# Mutating an antibody Fv against a DUF433 protein

Target, a DUF433 domain-containing protein from Bacteroidota: MSASKPVQNQNGEIIFTGTDTAVSILFNYLKAGKSTEAFLEEYPQINLEQVLDVLELAEDQLTTTLSN

Starting binder, an antibody Fv: VH: EVQLVQSGAEVKKPGDSLKISCKGSGYTSTGFSLGWVRQKPGKGLEWMGIIYSRFNIIRYSPSSLGQVSISVDKSISTAYLQWSSLKASDTAMYYCARRPSPQEEDSPYGAFAYWGQGTLVTVSS VL: QSVLTQPPSVSAAPGQKVTISCSGSNSNIDWDPLSWYQQLPETAPKLLIYEANKRASGIPDRFSGSKSGTSATLGITGLQTGDEADYYCGTIDPGTSDDVFGTGTKVTVL

Backbone model:
């Protein structure tokens, strides 16, 4: 996680860098069937690049783990 | 090593179509964000748009939306900027630039780290 | 659309320090990530600073960056004639998710 800048660890919570918004909130939106656009409207301090980067990191971590 | 090599200079007339290219190496087409930046004569840098090739998402600046098309051919790691009808005001240097993916270790996050050499487009009557 | 304002020009003698400001038009925007680019005459831009204060590979430590609120500063110490160039800040506007470049600053070495 130290190599990634879209998120940071703040006292044990993974937040979007530059905000107090937990990354888990994005995933709660997606689990509830809501769009990334809806998330960005509610959390305007977060930009599309950060959301896409989080999704890319999550996918790559999963594929790296299963490829071992 | 990441390299971005752009197509050569173009001299065109108003109304002409044009497609310029930016061929990349040293990265996968699925893991990059590639932007287009123009610089009109004597002016500063102006972002035109970006392609997030991994997500098939293309975003345009307000001034570029409806004026140009951005695309990528992943099989040859090449991005394109295309006009259907050039105007004299399209005269500019056009750069492609790449933002590293978040999993590239020790890479500049959030920045256009790699730039093509530029393609000069001249549109005159 | 947000604007990143820079002074049009700064100048100093060789060996001196210059600073270049970059400020947002919206005082409530936290400009992160923020980068600085150098464009030497007739060349493509080159990344100097990313994440407000980190130097890109190969950039000498006489180039430094800082950020406070909606304002950022590029510092160049030990100014050399080869530093004569245009300098741009850049960021991603959180409100629109658009990339934005600053208005640019010409550095002249006297």
């Amino acid at each position: 996680m130290s190599a990634s800048k879209p998120v940071q660890n703040q006292n044990g919570e993974i937040i979007f860098t530059g905000t107090d918004t937990a990354v888990s909130i994005l995933f709660n939106y997606l689990k509830a069937g809501k769009s990334t656009e809806a998330f960005l409207e509610e959390y305007p301090q977060i930009n599309l690049e950060q959301v896409l980067d989080v999704l890319e990191l999550a996918e790559d971590q999963l594929t790296t783990t299963l490829s071992n | 090593e990441v390299q971005l090599v752009q197509s050569g200079a173009e001299v065109k007339k108003p109304g002409d179509s044009l497609k310029i290219s930016c061929k990349g190496s040293g990265y996968t087409s699925t893991g990059f964000s590639l932007g287009w930046v123009r610089q009109k004569p004597g002016k500063g840098l102006e972002w035109m748009g970006i392609i997030y090739s991994r997500f098939n998402i293309i975003r345009y600046s307000p001034s570029s939306l409806g004026q140009v098309s951005i695309s990528v051919d992943k099989s040859i790691s090449t991005a394109y900027l295309q006009w259907s009808s050039l105007k004299a005001s399209d005269t500019a240097m056009y750069y492609c630039a790449r933002r590293p993916s978040p999993q590239e270790e020790d890479s500049p996050y959030g920045a256009f780290a790699y730039w093509g050499q530029g393609t000069l487009v001249t549109v005159s009557s | 659309q947000s604007v990143l304002t820079q002074p049009p020009s700064v100048s100093a003698a060789p060996g001196q320090k210059v600073t270049i400001s970059c400020s947002g038009s919206n005082s409530n925007i936290d400009w992160d990530p923020l980068s600085w680019y150098q464009q030497l005459p007739e060349t493509a831009p080159k990344l100097l600073i990313y994440e407000a204060n980190k130097r890109a590979s190969g950039i000498p430590d006489r180039f430094s960056g800082s950020k406070s609120g909606t304002s950022a500063t590029l510092g160049i110490t030990g100014l050399q004639t080869g530093d004569e160039a245009d300098y741009y800040c850049g960021t991603i506007d959180p409100g629109t998710s658009d990339d934005v470049f600053g208005t640019g600053t010409k550095v002249t070495v006297l």

The site centers on the target's helical stretch from L48 to D60, where leucines sit among acidic residues. Beside it lie loops around K5, T17 and P44 to N47.

H: and L: mark the binder's heavy and light chains, each numbered sequentially, and unprefixed residues belong to the target. Each variant is built on the incumbent, the best design so far, and compared with it. All structures and binding effects here are computed, not measured.

## P to S at position L:94

L:P94, in CDR-L3, rests against Q45. Does serine here make a better binder?

Prediction: Yes, it is the better binder, and becomes the incumbent. Serine keeps the Q45 contact and hydrogen-bonds to the P44 backbone, while H:Q103 loses its bond to E56. The gain may come from offering this loop a donor, which proline lacks.

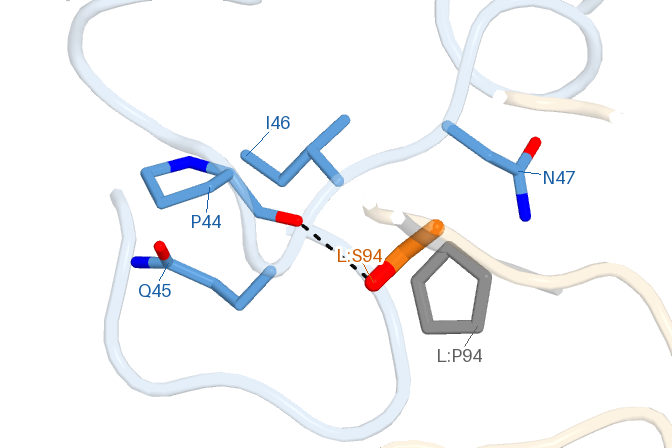
P to S at position L:94 near P44, Q45 and N47, with the old side chain gray, the new one orange and target residues blue. These views use one predicted model apiece and draw its polar contacts as dashes; a bond that most other predictions lack is treated as absent in the text.

## R to G at position H:54, I to K at H:57, E to Q at L:51

In CDR-H2, H:R54 forms salt bridges with E56, E59 and D60, and H:I57 lies against L52. L:E51, in CDR-L2, has no stable partner. How would affinity compare with all three mutated?

Prediction: Far lower affinity, so the incumbent stays. The variant cannot be placed reliably on the target. Losing charge pairs while putting lysine beside a leucine may be costly, but no mutation is isolated.

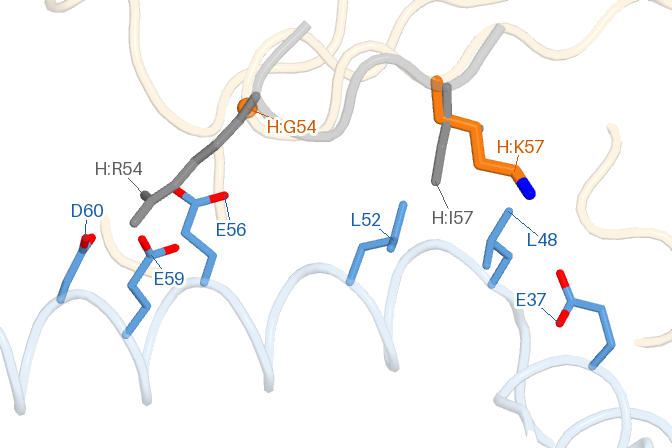
R to G at position H:54 and I to K at H:57, overlaid on the incumbent's pose near L52, E56, E59 and D60.

## E to N at position H:104

H:E104, in CDR-H3, only grazes K5. What happens to affinity when asparagine replaces it?

Prediction: Affinity holds steady, and the mutation is not kept. The new residue bonds to K5 through its own backbone, suggesting that the side chain matters little.

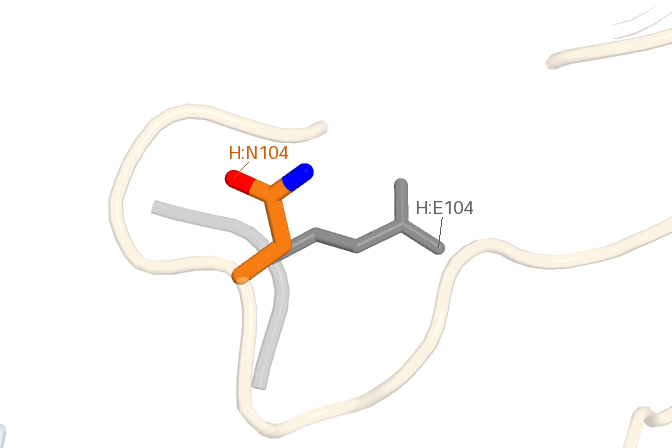
E to N at position H:104, with no target residue near enough to draw.

## R to Y at position H:54, P to R at H:102

H:R54 pairs with the helix's acids, while H:P102, in CDR-H3, nestles against P6, D53, E56 and L57. Is it true that these mutations would impair recognition?

Prediction: True, and severely, so the incumbent stands. No dependable pose emerges. Arginine may be too large for the proline's niche, or may loosen the loop, though the tyrosine could also contribute.

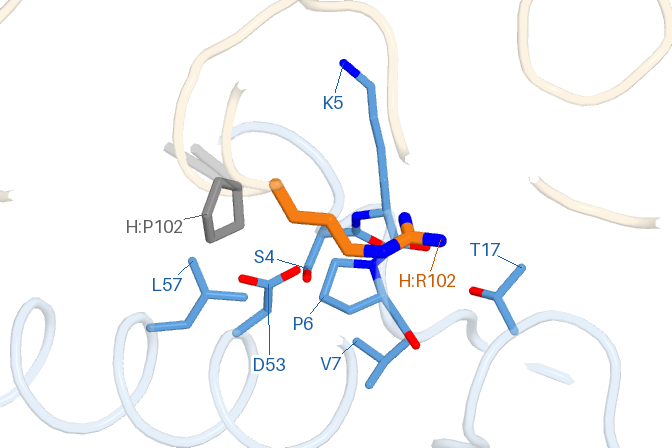
P to R at position H:102, overlaid on the incumbent's pose near P6, D53 and L57.

## R to S at position H:54

Here H:R54, with its salt bridges to E56, E59 and D60, changes alone. Does the variant retain, exceed or fall short of the incumbent's binding?

Prediction: It retains it, and is not adopted. Serine hydrogen-bonds to E56, while H:Q103 loses its L57 and D60 contacts and L:S94 its bond to P44. The salt bridges appear dispensable, perhaps because water competes for exposed charges. Their loss alone probably does not explain the earlier setbacks involving H:54.

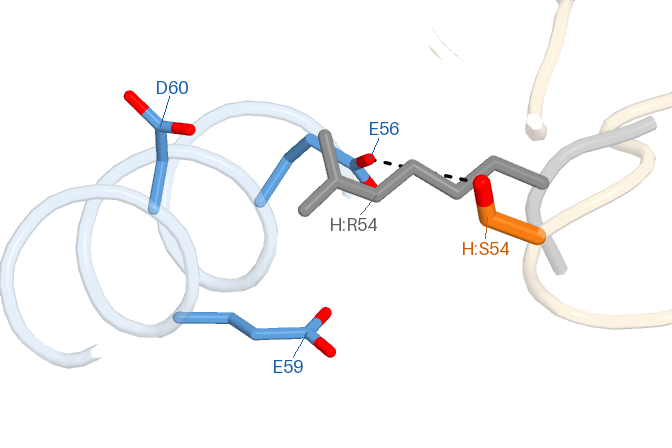
R to S at position H:54 beside E56, E59 and D60.

## S to I at position L:97

L:S97, in CDR-L3, touches L48 and hydrogen-bonds to its backbone. Does isoleucine make a better binder?

Prediction: No, a much poorer one, and serine stays. This single mutation leaves the complex without a trustworthy pose. Backbone amides at the start of a helix need polar partners, and isoleucine probably crowds the spot without supplying one.

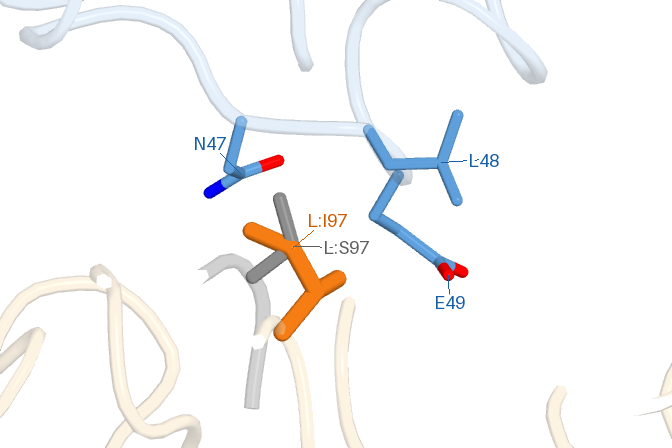
S to I at position L:97 beside N47, L48 and E49.

## S to V at position H:107

H:S107, in CDR-H3, makes no lasting contact with the target. How would affinity compare with valine there?

Prediction: Roughly unchanged, so the incumbent remains. Valine finds no partner either, which likely explains why the shift from polar to nonpolar goes unnoticed.

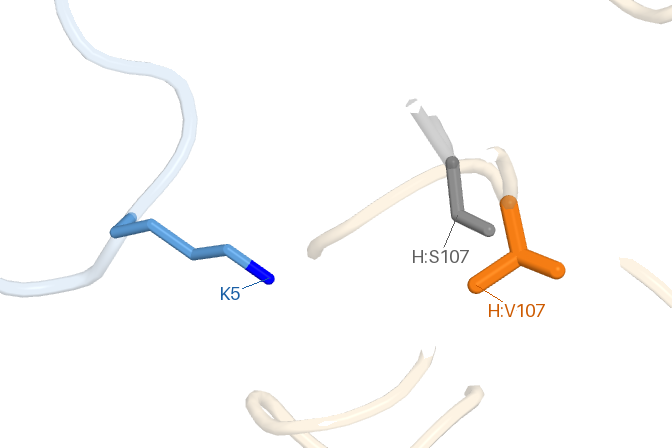
S to V at position H:107 near K5.

## F to M at position H:55

H:F55, in CDR-H2, covers L52, L55 and E56. What happens to affinity when methionine takes its place?

Prediction: Affinity falls, and phenylalanine stays. Methionine reaches the same residues, so the contacts alone do not explain the drop. A broad, rigid ring may cover the leucines better than a flexible chain.

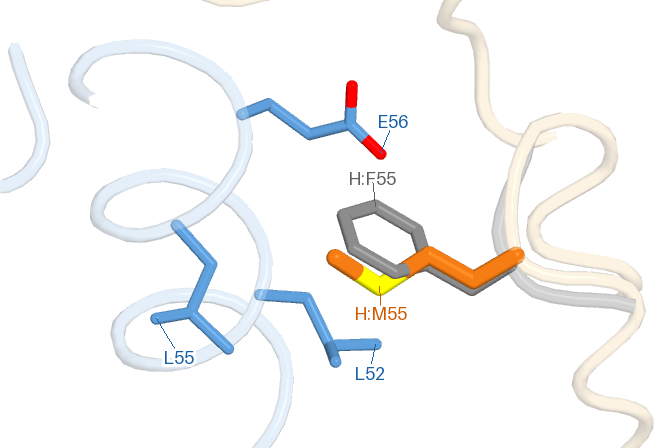
F to M at position H:55 against L52, L55 and E56.

## S to A at position H:107, Y to H at H:109

Within CDR-H3, H:S107 lacks a steady partner, whereas H:Y109 lies against K5, P6 and D53 and hydrogen-bonds to D53. Would these mutations impair recognition?

Prediction: No, recognition stays steady, and neither is kept. Histidine shifts to S4 and bonds to its backbone, alanine brushes S4, and H:Y52 loses its bond to E49. The new contacts may offset the old.

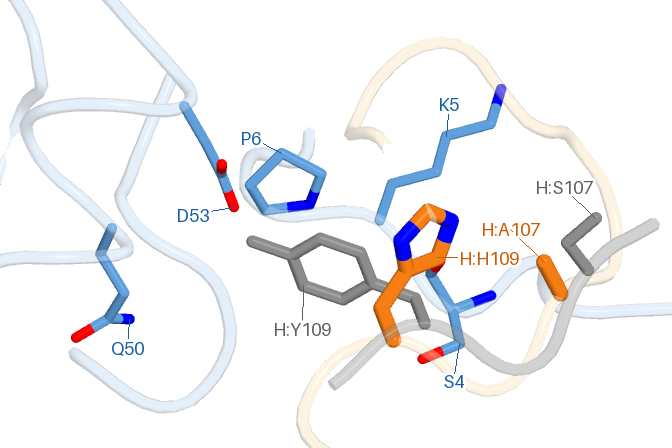
Y to H at position H:109 and S to A at H:107 near S4, K5, P6 and D53.

## F to N at position H:55, E to A at H:105, S to I at L:97

H:F55 covers the leucine patch, H:E105 in CDR-H3 has no stable contact, and L:S97 bonds to the L48 backbone. Does this variant retain, exceed or fall short of the incumbent's binding?

Prediction: It falls far short and is discarded. Its placement on the target is uncertain. Isoleucine at L:97 has a similar effect alone and could account for the result. Polar asparagine over the leucines may add to it.

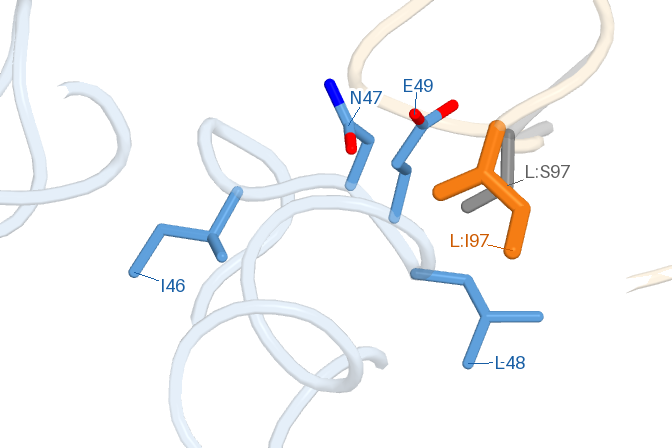
S to I at position L:97, overlaid on the incumbent's pose near N47, L48 and E49.

## E to D at position H:104

H:E104 sits at the fringe of the interface, just reaching K5. Does the shorter acid make a better binder?

Prediction: No, they are on par, and glutamate stays. Aspartate also skims K5, and elsewhere L:W31 meets G18. As with asparagine, the position seems too peripheral to matter much.

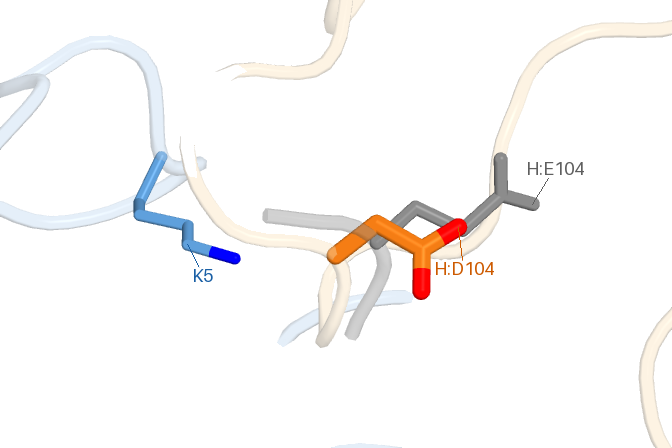
E to D at position H:104 near K5.

## Y to K at position H:52, I to P at H:57, Y to K at H:109

In CDR-H2, H:Y52 bonds to E49 and joins H:I57 against L52. H:Y109 spans K5, P6 and D53. How would affinity compare after these mutations?

Prediction: Far lower affinity, leaving the incumbent in place. No convincing pose is found. Lysines suit acidic neighbors in charge, but probably cannot replace the rings' packing, and proline may distort CDR-H2. These effects cannot be separated.

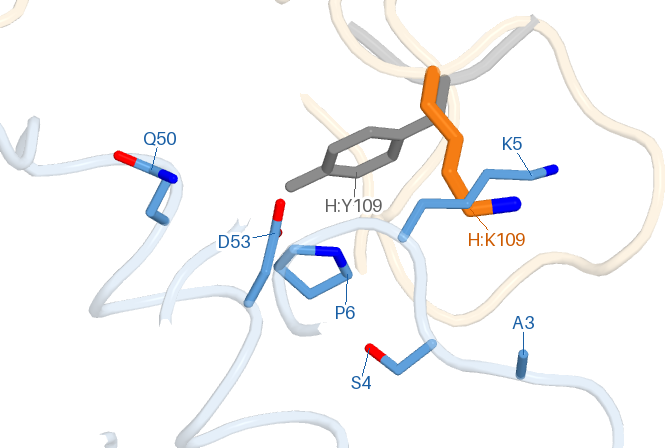
Y to K at position H:109, overlaid on the incumbent's pose near K5, P6 and D53.

## F to W at position H:55, S to T at H:101, S to D at L:97

H:F55 rests on L52, L55 and E56, H:S101 in CDR-H3 grazes E56, and L:S97 bonds to the L48 backbone. What happens to affinity when all three change?

Prediction: Affinity holds steady, and the variant is set aside. Tryptophan covers the same patch, threonine brushes K5 and E56, and aspartate keeps the backbone bond while touching N47. H:Y52 and L:I92 lose contacts with E49, and H:R59 with L48. This fits a preference for a ring at H:55 and a small polar residue at L:97, though gains and losses could be cancelling.

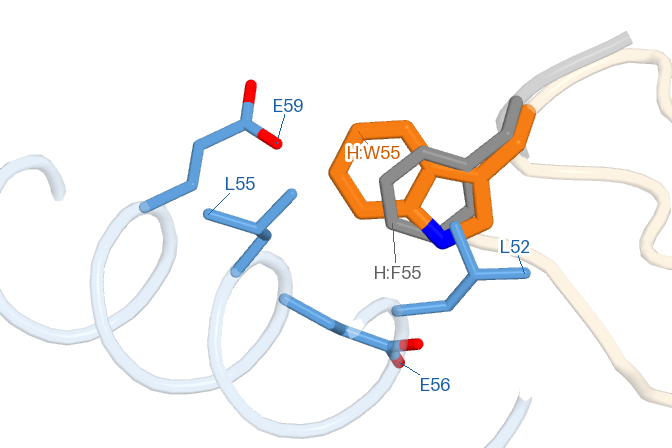
F to W at position H:55 against L52, L55, E56 and E59.

## S to R at position H:101, D to H at L:32

H:S101 makes only glancing contact with E56, as does L:D32, in CDR-L1, with T17. Would these mutations impair recognition?

Prediction: No, recognition improves, and this variant becomes the incumbent. Arginine forms salt bridges with D53 and E56, and histidine packs against N47 and hydrogen-bonds to it. H:Q103 regains its bond to E56, while H:Y52 loses its bond to E49 and CDR-L3 loses some packing. Both mutations make the binder less negative, which plausibly suits an acidic target, but neither can be credited alone.

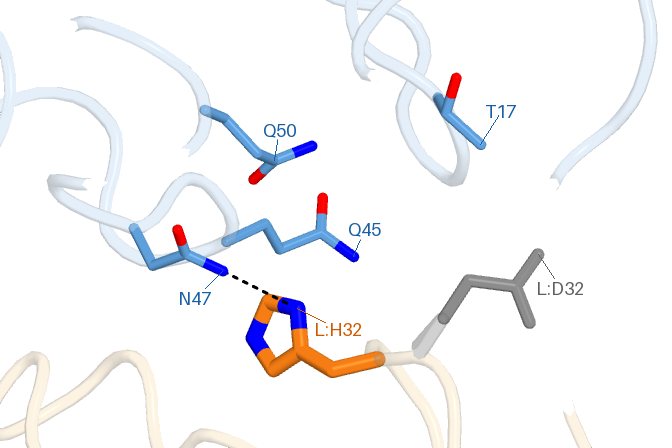
D to H at position L:32 near T17, Q45, N47 and Q50.

## F to M at position H:55, Y to H at H:109, E to D at L:51

H:F55 covers the leucines, H:Y109 contacts S4, K5, P6 and D53, and L:E51 now touches S4. Does the variant retain, exceed or fall short of the incumbent's binding?

Prediction: It falls short and is dropped. Methionine keeps the same partners, histidine holds only K5, and aspartate hardly reaches S4. H:P102 gains P6, but it and H:Q103 let go of E56. Methionine is unfavorable alone in the earlier design, making it a likely contributor.

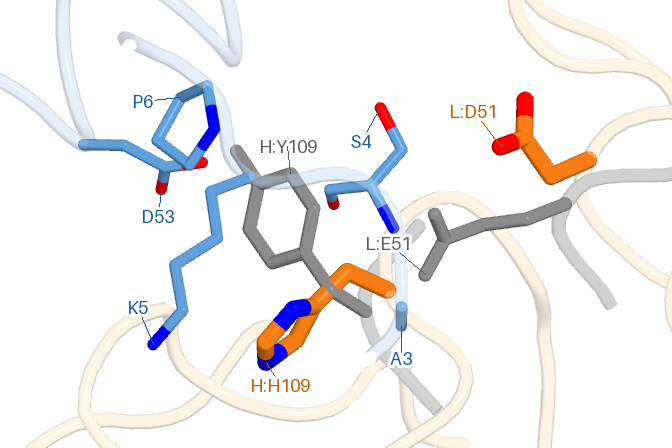
Y to H at position H:109 and E to D at L:51 near S4, K5, P6 and D53.

## S to V at position H:33

H:S33, in CDR-H1, lies just within reach of E49. Does valine make a better binder?

Prediction: Yes, and it becomes the incumbent. Valine's own contact is just as faint, so it does not explain the gain. H:Y52 recovers its bond to E49 and H:P102 trades E56 for P6, while H:R59 loses L48 and H:Y109 its packing against D53. Valine may act indirectly by bracing neighboring loops.

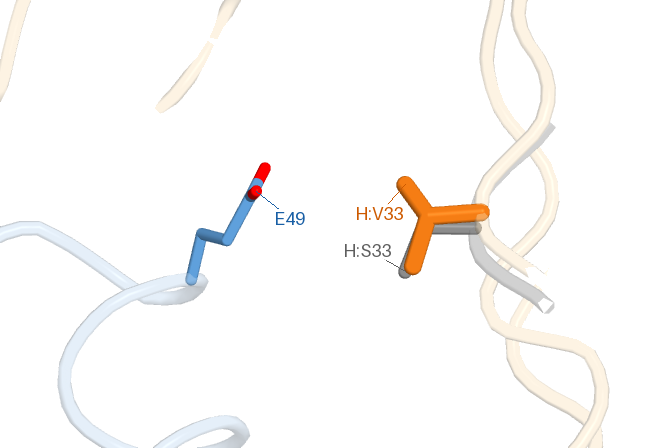
S to V at position H:33 near E49.

## Q to S at position H:103, G to Q at H:110, P to G at L:33

In CDR-H3, H:Q103 bonds to E56 and D60 and touches L57. Neither H:G110, in the same loop, nor L:P33, in CDR-L1, has a steady partner. How would affinity compare with these mutations?

Prediction: Higher affinity, and all three are kept. Serine only skims D60, glutamine lightly touches N47, E49 and Q50, and glycine stays clear. L:H32 moves from N47 to G18, L:W31 leaves Q45, and L:S94 packs against Q45 and bonds to its backbone. The mutated residues' contacts do not explain the gain, which may reflect resettled loops.

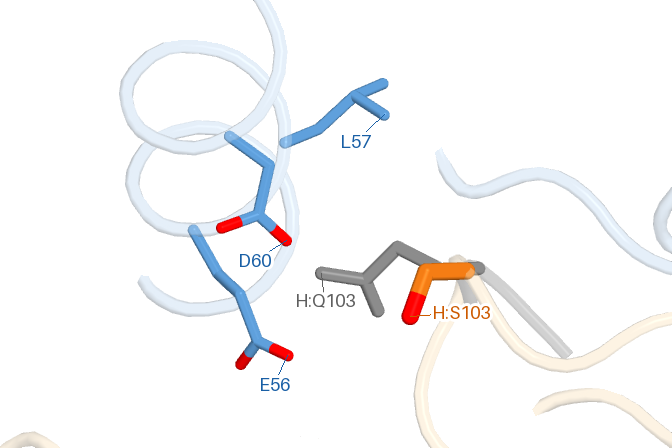
Q to S at position H:103 near E56, L57 and D60.

## What this target wants from a binder

The best design overall carries H:V33, H:R101, H:S103, H:Q110, L:H32, L:G33 and L:S94. It is predicted to bind far better than the start, with a confidently modelled interface.

Final sequence: VH: EVQLVQSGAEVKKPGDSLKISCKGSGYTSTGFVLGWVRQKPGKGLEWMGIIYSRFNIIRYSPSSLGQVSISVDKSISTAYLQWSSLKASDTAMYYCARRPRPSEEDSPYQAFAYWGQGTLVTVSS VL: QSVLTQPPSVSAAPGQKVTISCSGSNSNIDWHGLSWYQQLPETAPKLLIYEANKRASGIPDRFSGSKSGTSATLGITGLQTGDEADYYCGTIDSGTSDDVFGTGTKVTVL

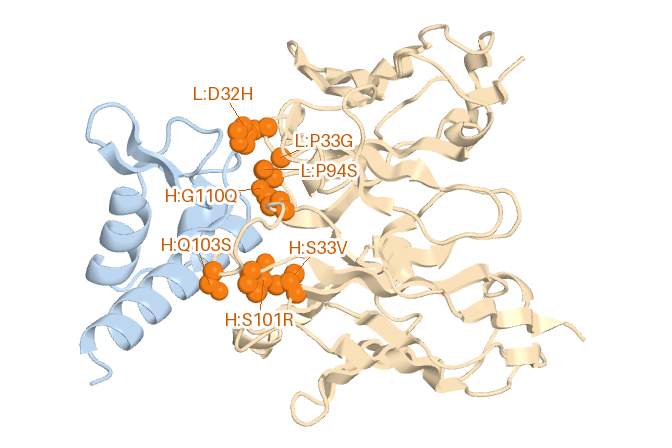
The final complex, with the target pale blue, the binder pale orange and side chains that differ from the start as orange spheres.

The predictions favor nonpolar cover for the helix's leucines, with an aromatic ring at H:55 over L52 and L55, flanked by H:Y52 and H:I57. For the acids they favor arginines in CDR-H3, where H:R99 pairs with E49 and H:R101 with E49, D53 and E56, although neither is tested alone. The salt bridges of H:R54 appear optional.

On one flank, compact H:P102 and aromatic H:Y109 meet P6 and D53. On the other, the predictions favor small polar residues at L:94 and L:97 that bond to the target's backbone, with L:H32 against T17 and G18. Behind the direct contacts, valine is preferred to serine at H:33, while H:104 and H:107 tolerate the substitutions tried.

The predictions argue most clearly against isoleucine at L:97 and methionine at H:55. They also caution, from combined mutations only, against arginine at H:102, lysine in place of the interface tyrosines, and lysine or proline at H:57.